The target is a DUF5666 domain-containing protein from an unclassified Hyphomicrobium, and the sequence shown may be a single domain of it. The site combines strands bearing leucine and tryptophan side chains with neighbouring loops rich in glycine and basic residues. The binder is a nanobody. All structures and effects on binding described here come from computational prediction, not from experiment.

Target sequence: MRQLLQRSARLAILIAGNATASTAHHTYVKKYDSAKKLTLSGTVENVRFSNPHIFFTLETAKGSWTIETESIAVAKAKGLTTTHLKSGAKATVTGWPARGGGAELGLATISFPGGPSVSMRGTAR

Starting nanobody, numbered sequentially along its chain: QVQLQESGGGLVQAGGSLRLSCAVSGIIASTYAMYWYRQAPGKQRELVAIITKNGVEHYADSAKGRFTISRDNTKNTVYLQMDNLKPEDTAVYYCNALRYDDEYWGQGTQVTVSS

Predicted starting complex, target first:
Amino acid sequence: MRQLLQRSARLAILIAGNATASTAHHTYVKKYDSAKKLTLSGTVENVRFSNPHIFFTLETAKGSWTIETESIAVAKAKGLTTTHLKSGAKATVTGWPARGGGAELGLATISFPGGPSVSMRGTAR
Amino acid sequence: QVQLQESGGGLVQAGGSLRLSCAVSGIIASTYAMYWYRQAPGKQRELVAIITKNGVEHYADSAKGRFTISRDNTKNTVYLQMDNLKPEDTAVYYCNALRYDDEYWGQGTQVTVSS
Repeated sequence: MRQLLQRSARLAILIAGNATASTAHHTYVKKYDSAKKLTLSGTVENVRFSNPHIFFTLETAKGSWTIETESIAVAKAKGLTTTHLKSGAKATVTGWPARGGGAELGLATISFPGGPSVSMRGTAR
Repeated sequence: QVQLQESGGGLVQAGGSLRLSCAVSGIIASTYAMYWYRQAPGKQRELVAIITKNGVEHYADSAKGRFTISRDNTKNTVYLQMDNLKPEDTAVYYCNALRYDDEYWGQGTQVTVSS
């Protein structure tokens, strides 16, 4: 009962906190764990520079991570373009792992060696 | 009833090795992301390693090259092999399982590395 109430309360709080947020915001809060921020380094592959959100794969020494960013408009406004986000590029990302337990990350920041650093989100919200 | 039970901690000299175990019951560990965290006195809990349900591994910079996370699905157990231990590795080590809104923590096991 205590574990169930704690899990239910956390879930209810997250869902309730999204009552005034957009559908995308509700989905993001459920998808990523804001309590667990990671830093990954690897090679960019499989860039899907498209709406509703840009995705790419970061190939690390220990496996591949799917990285979710933002819409094209948001990403470009924050300085993320196809000039740097392209197959073969080295990158370091920070972000939040997926609650589903797979190798998926919601992007907080991305930096390219000798190139820009881009802040996509300050929180997983 | 879900339980994550850590074991394998203890006192070890710097440069030594330990293998931590997280015995999992009540859930199937391979359907969760499995984490090792640690917390030293007066410090915030910090990530050490992850193995995702797909078997993808990630390590904090402090653990990279020295620590190895693994999973034995036949024993429903997750391991942390810790090699070349340093005094700054002294902490309580926690096992954590995450899948959607299901999250479980172990009670922790103490690792003490003497210089």

The first mutant is p.Lys53Gln + p.Tyr100Asp. Binder Lys53, in CDR2, hydrogen-bonds to the backbone of target Gly100 and Gly101, while binder Tyr100, in CDR3, lies against target Arg99 and Gly100. Predicted affinity decreases sharply, and the starting design remains the running best. The mutant cannot be placed reliably on the target, and neither edit can be blamed alone.

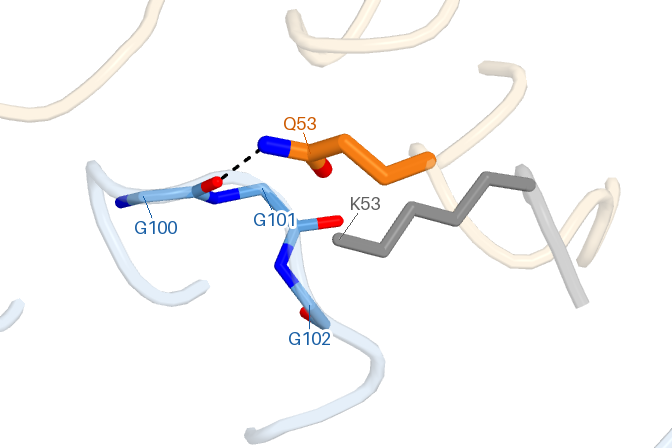
The p.Lys53Gln edit, with the old side chain in gray, the new one in orange and target Gly100, Gly101 and Gly102 in blue. The close-ups each come from a single predicted structure, whose polar contacts are dashed; the discussion ignores those that don't recur across predictions.

The edit p.Tyr100Leu replaces the same tyrosine, which also forms a backbone hydrogen bond with target Arg99. Predicted affinity is essentially unchanged, and the edit is not kept. Leucine preserves that bond but loses the packing, suggesting that the aromatic ring adds little.

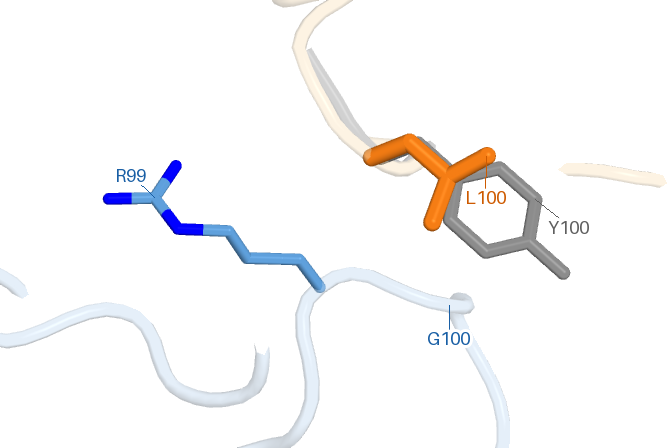
The p.Tyr100Leu edit beside target Arg99 and Gly100.

In p.His58Asn + p.Glu103Asp, the original CDR2 histidine rests on target Leu40, and the CDR3 glutamate forms a salt bridge with target Lys36 near the like-charged target Asp33. The mutant comes out ahead in the prediction and becomes the running best. Binder Asn58 keeps the leucine contact and adds a hydrogen bond to the backbone of target Thr39. This is a plausible source of the gain, since binder Asp103 has the same contacts as the glutamate.

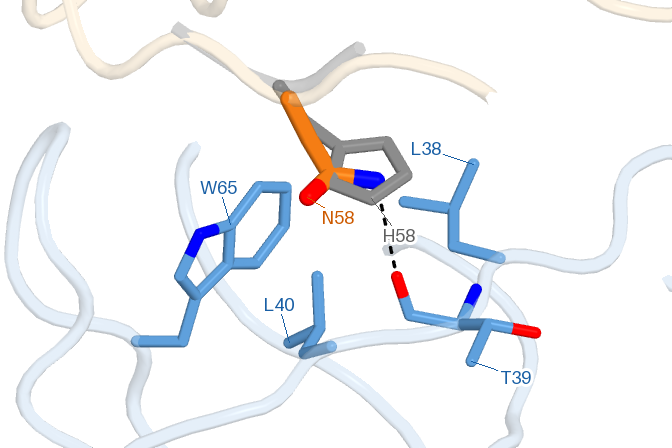
The p.His58Asn edit among target Leu38, Thr39, Leu40 and Trp65.

The pair p.Tyr35Lys + p.Ile50Val alters a CDR1 tyrosine lying against target Lys36 and a CDR2 isoleucine touching target Leu38. The predicted loss is large, and both edits are dropped. No dependable binding arrangement emerges. Repulsion between the lysines or reduced hydrophobic contact from the shorter valine could be responsible.

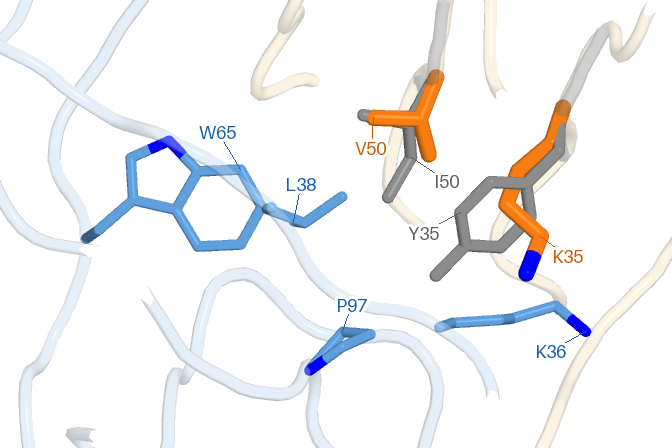
The p.Tyr35Lys + p.Ile50Val mutant laid onto the earlier pose, near target Lys36 and Leu38.

In CDR3, p.Asn96Arg + p.Leu98Phe replaces an asparagine hydrogen-bonded to target Lys36 and a leucine contacting target Asp33 and Lys36. The combination is expected to reduce affinity greatly and is discarded. Its position on the target is uncertain, but both new side chains are bulkier, and arginine may bring positive charge too near the lysine.

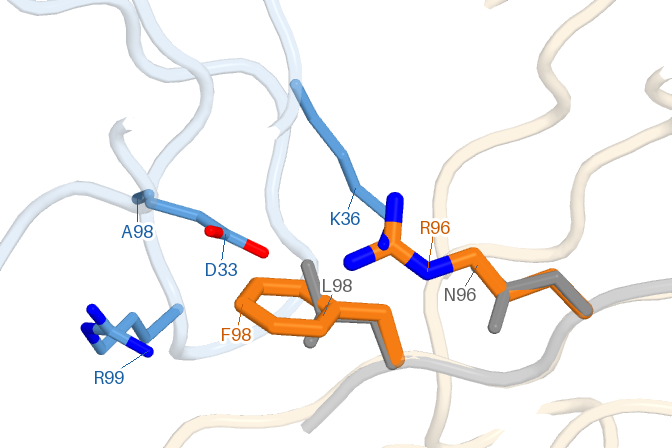
The p.Asn96Arg + p.Leu98Phe mutant laid onto the earlier pose, near target Asp33, Lys36, Ala98 and Arg99.

The reversion p.Asn58His removes the asparagine that bonds to target Thr39. Predicted affinity decreases, so asparagine stays. Histidine still touches target Leu40 but lacks the hydrogen bond. Because binder Asp103 is held constant, this comparison supports a benefit from the asparagine itself.

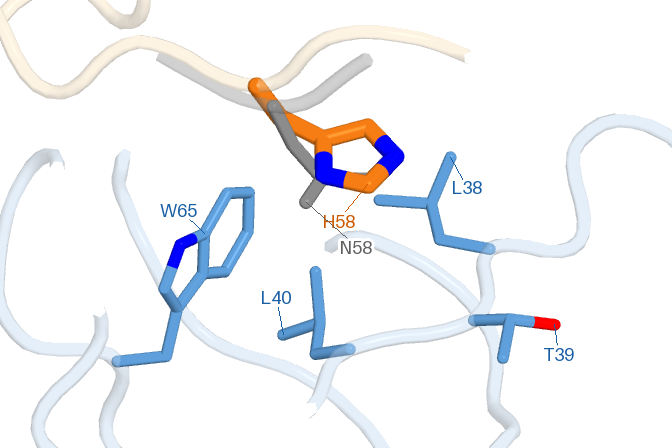
The p.Asn58His edit near target Thr39 and Leu40.

Next, p.Asn54Glu + p.Asp103Asn changes a CDR2 asparagine that only grazes target Gly102 and Ala103, along with the aspartate near target Lys36 and Asp33. The result is a predicted gain, and both edits are carried forward. Binder Glu54 settles against target Gly102, which binder Lys53 no longer contacts, and hydrogen-bonds to the backbone of target Ala103. Binder Asn103 gives up the salt bridge but also removes the like-charge pairing. A closer grip on the loop, relief of repulsion or both may account for the result.

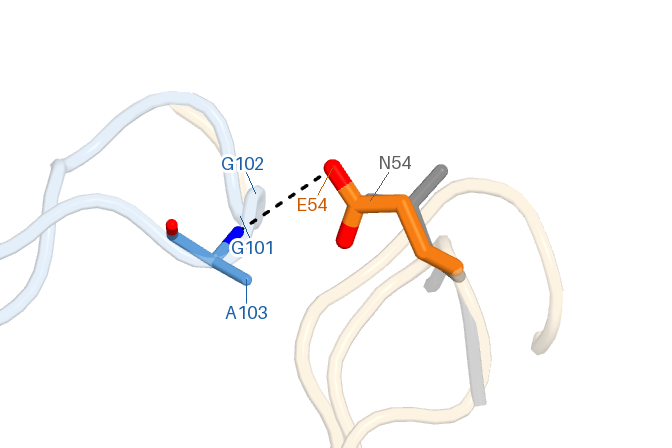
The p.Asn54Glu edit beside target Gly101, Gly102 and Ala103.

The edit p.Leu98Gly removes the side chain resting on target Asp33 and Lys36. It is expected to enhance affinity and joins the running best. Glycine makes only faint contact with target Lys36, Arg99 and Gly101, so the contacts do not explain the gain. Less bulk may let CDR3 sit more comfortably.

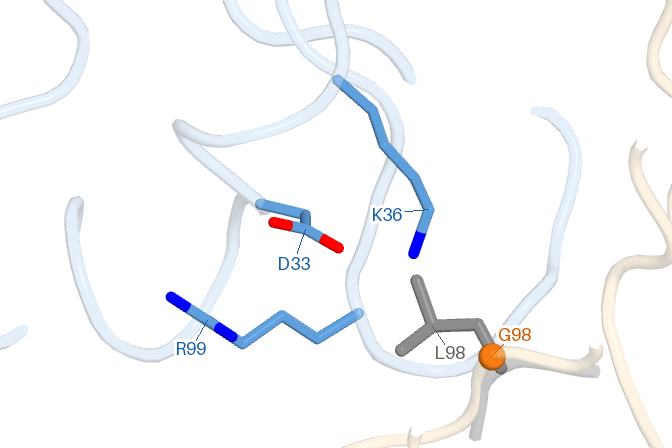
The p.Leu98Gly edit near target Asp33, Lys36 and Arg99.

With p.Asn58Thr, the asparagine contacting target Thr39 and Leu40 gives way to a shorter, branched residue. This mutant falls far behind in the prediction and is set aside. Threonine touches target Leu40 and Trp65 but misses the hydrogen bond to the strand backbone, which apparently matters more than the added packing.

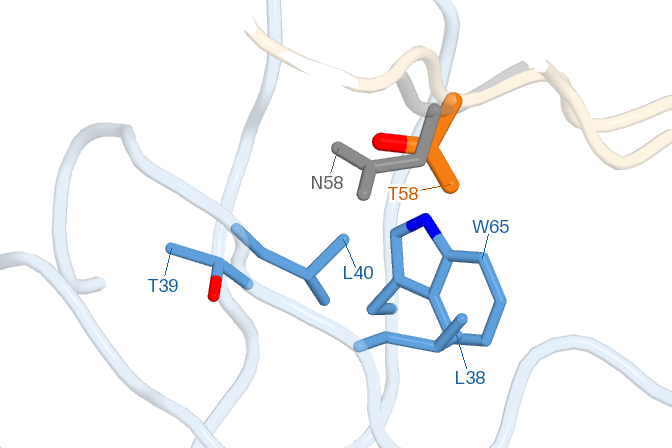
The p.Asn58Thr edit among target Leu38, Thr39, Leu40 and Trp65.

The edit p.Thr52Ser takes a methyl group from a CDR2 residue nestled against target Trp65, Gly102 and Ala103. Predicted affinity decreases, and threonine is retained. Serine loses the tryptophan contact, and the backbone hydrogen bond between binder Glu57 and target Lys62 also disappears. The methyl group probably helps seat CDR2 against the aromatic ring.

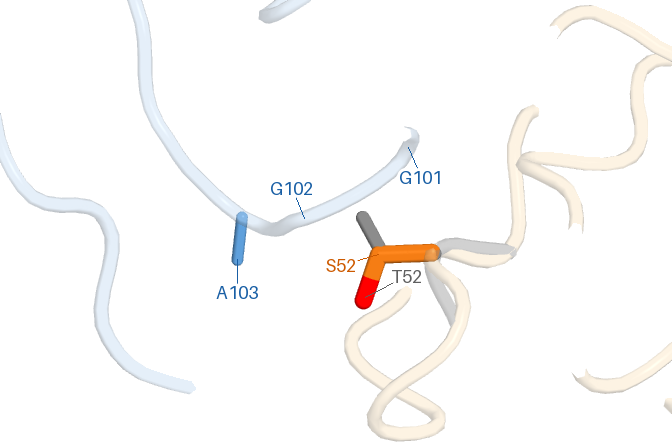
The p.Thr52Ser edit, with the old binder laid onto the new pose, beside target Gly101, Gly102 and Ala103.

In p.Thr52Leu + p.Gly98Ala, the same threonine between tryptophan and loop is replaced, together with the glycine that skims target Lys36. A predicted loss follows, leaving the running best unchanged. Binder Leu52 reaches target Trp65 and Ala103 but not Gly102, while binder Ala98 brushes target Asp33 and Lys36. Binder Ala33 and Ile50 lose their contacts with target Gly101 and Leu38, respectively, as though added bulk pushes the surfaces apart.

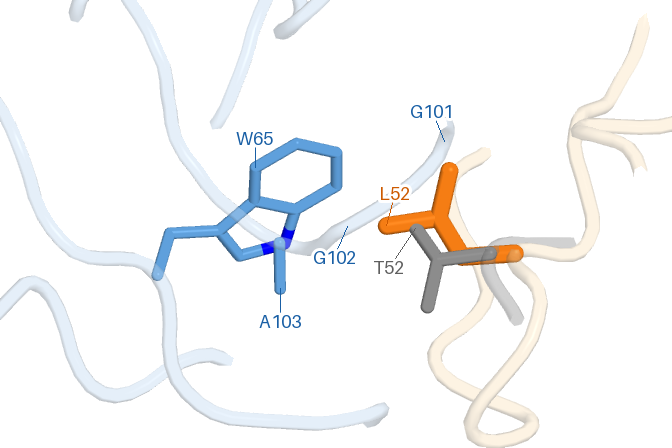
The p.Thr52Leu edit near target Trp65, Gly102 and Ala103.

The mutant p.Ala33Tyr + p.Lys53Ala changes a CDR1 alanine lying on target Gly101 and the lysine bonded to target Gly100 and Gly101. Predicted affinity drops steeply, and neither edit is kept. The tyrosine makes extensive contact, including hydrogen bonds to the backbone of target Ala98, Gly101 and Gly102. However, binder Ala53 lacks the bond to target Gly100, and binder Glu57 loses its bond to target Lys62. The large ring may displace CDR2, or the missing lysine may be the main cost.

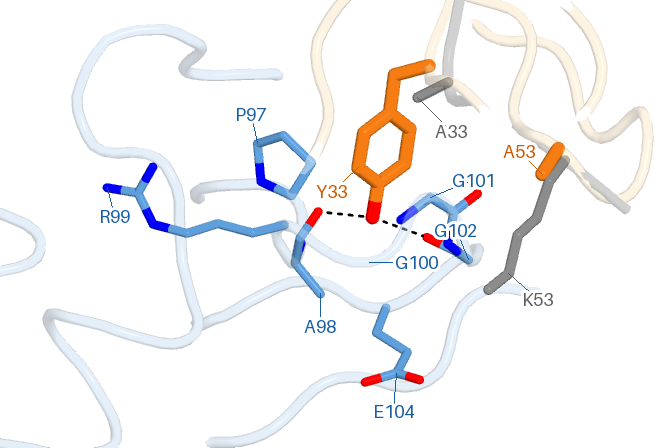
The p.Ala33Tyr + p.Lys53Ala edits beside target Pro97 through Gly102.

The edit p.Ile50Tyr replaces the isoleucine that meets target Leu38. It is expected to reduce affinity severely and is not adopted. The prediction finds no trustworthy placement, perhaps because a long, polar-tipped ring cannot fit where the compact aliphatic side chain sits.

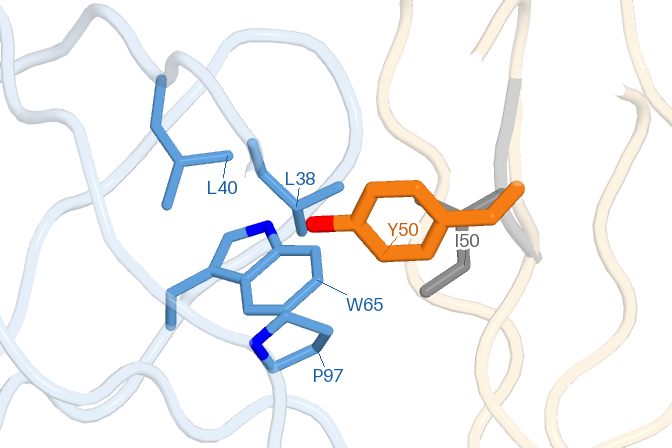
The p.Ile50Tyr mutant laid onto the earlier pose, among target Leu38, Leu40, Trp65 and Pro97.

On its own, p.Gly98Ala adds a methyl group to the glycine lightly touching target Lys36, Arg99 and Gly101. Predicted affinity increases, making this the running best. The contacts stay the same and offer no explanation, though alanine may stiffen CDR3 without the bulk of leucine. The result points to p.Thr52Leu as the likely liability in the earlier pairing.

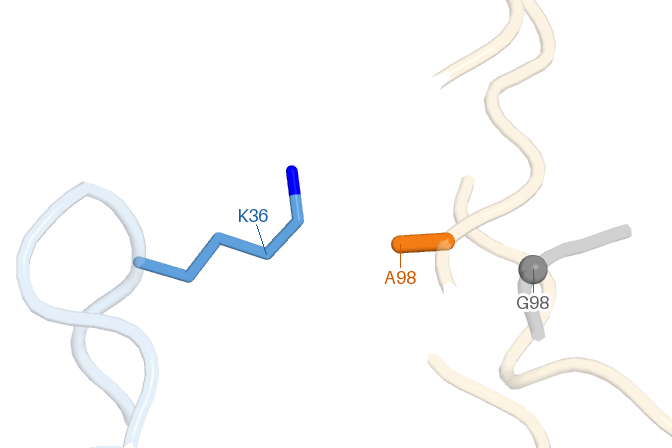
The p.Gly98Ala edit near target Lys36.

With p.Ala33Asn, a polar amide replaces the methyl group facing target Gly101. The predicted loss is large, so alanine stays. Asparagine gains a hydrogen bond to the backbone of target Gly102, but binder Lys53 loses its backbone bond to target Gly101. As with tyrosine, a larger residue here seems to make contacts at the expense of CDR2.

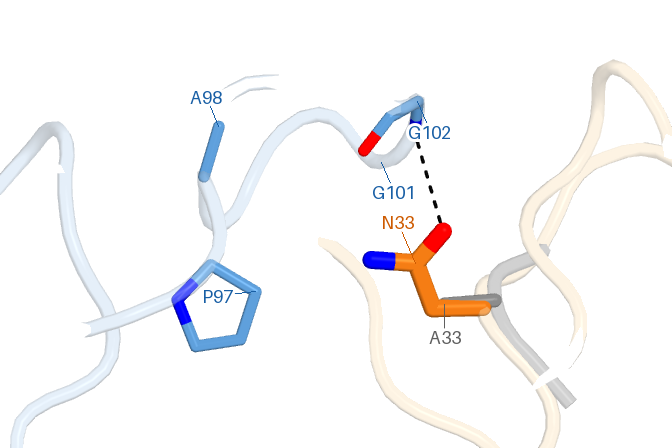
The p.Ala33Asn edit beside target Pro97, Ala98, Gly101 and Gly102.

The pair p.Tyr35Phe + p.Thr52Asn alters the tyrosine on target Lys36 and the threonine against target Trp65, Gly102 and Ala103. It comes out far behind in the prediction and is discarded. Phenylalanine keeps the lysine contact, whereas asparagine, like serine, holds the loop but loses the tryptophan. That loss is a plausible cause, although a role for the tyrosine hydroxyl cannot be excluded.

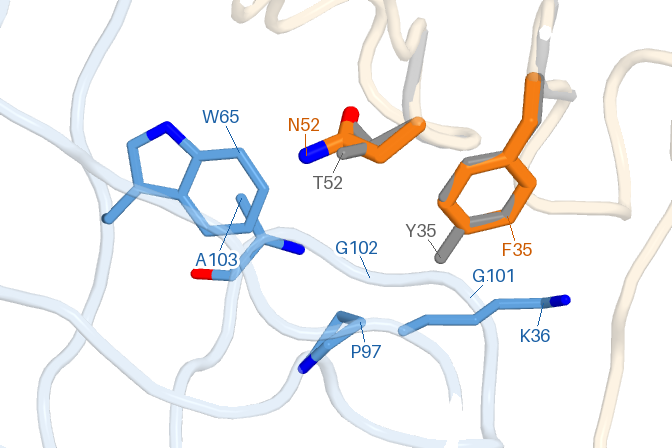
The p.Tyr35Phe + p.Thr52Asn edits near target Lys36, Trp65, Gly102 and Ala103.

The overall best design is p.Asn54Glu + p.His58Asn + p.Leu98Ala + p.Glu103Asn relative to the start. Its predicted affinity is far higher, and its interface is modelled with confidence.

Final sequence: QVQLQESGGGLVQAGGSLRLSCAVSGIIASTYAMYWYRQAPGKQRELVAIITKEGVENYADSAKGRFTISRDNTKNTVYLQMDNLKPEDTAVYYCNAARYDDNYWGQGTQVTVSS

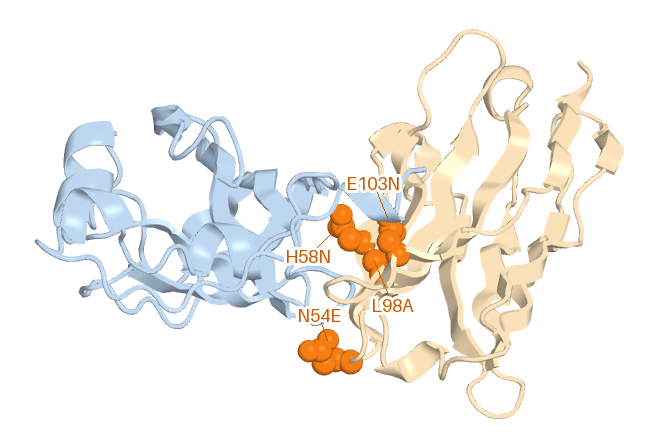
The whole final complex, with the target in pale blue, the binder in pale orange and side chains that differ from the start as orange spheres.

The predictions favor a binder whose CDR2 carries the interface through close packing and hydrogen bonds to the target backbone. Binder Ile50 supplies a compact hydrophobe for target Leu38, binder Thr52 a small branched side chain for target Trp65, and binder Asn58 an amide that reaches target Thr39. Binder Lys53 and Glu54 hold the glycine-rich loop, although neither is tested alone. Alanine is favored at binder positions 33 and 98, while position 100 tolerates leucine. Around target Lys36, the favored design has the neutral binder residues Tyr35, Asn96 and Asn103, with evidence only from paired edits. The predictions argue against extra bulk at binder positions 33, 50, 52 and 98, possibly against positive charge near target Lys36, and against new contacts that cost an existing hydrogen bond to the target backbone.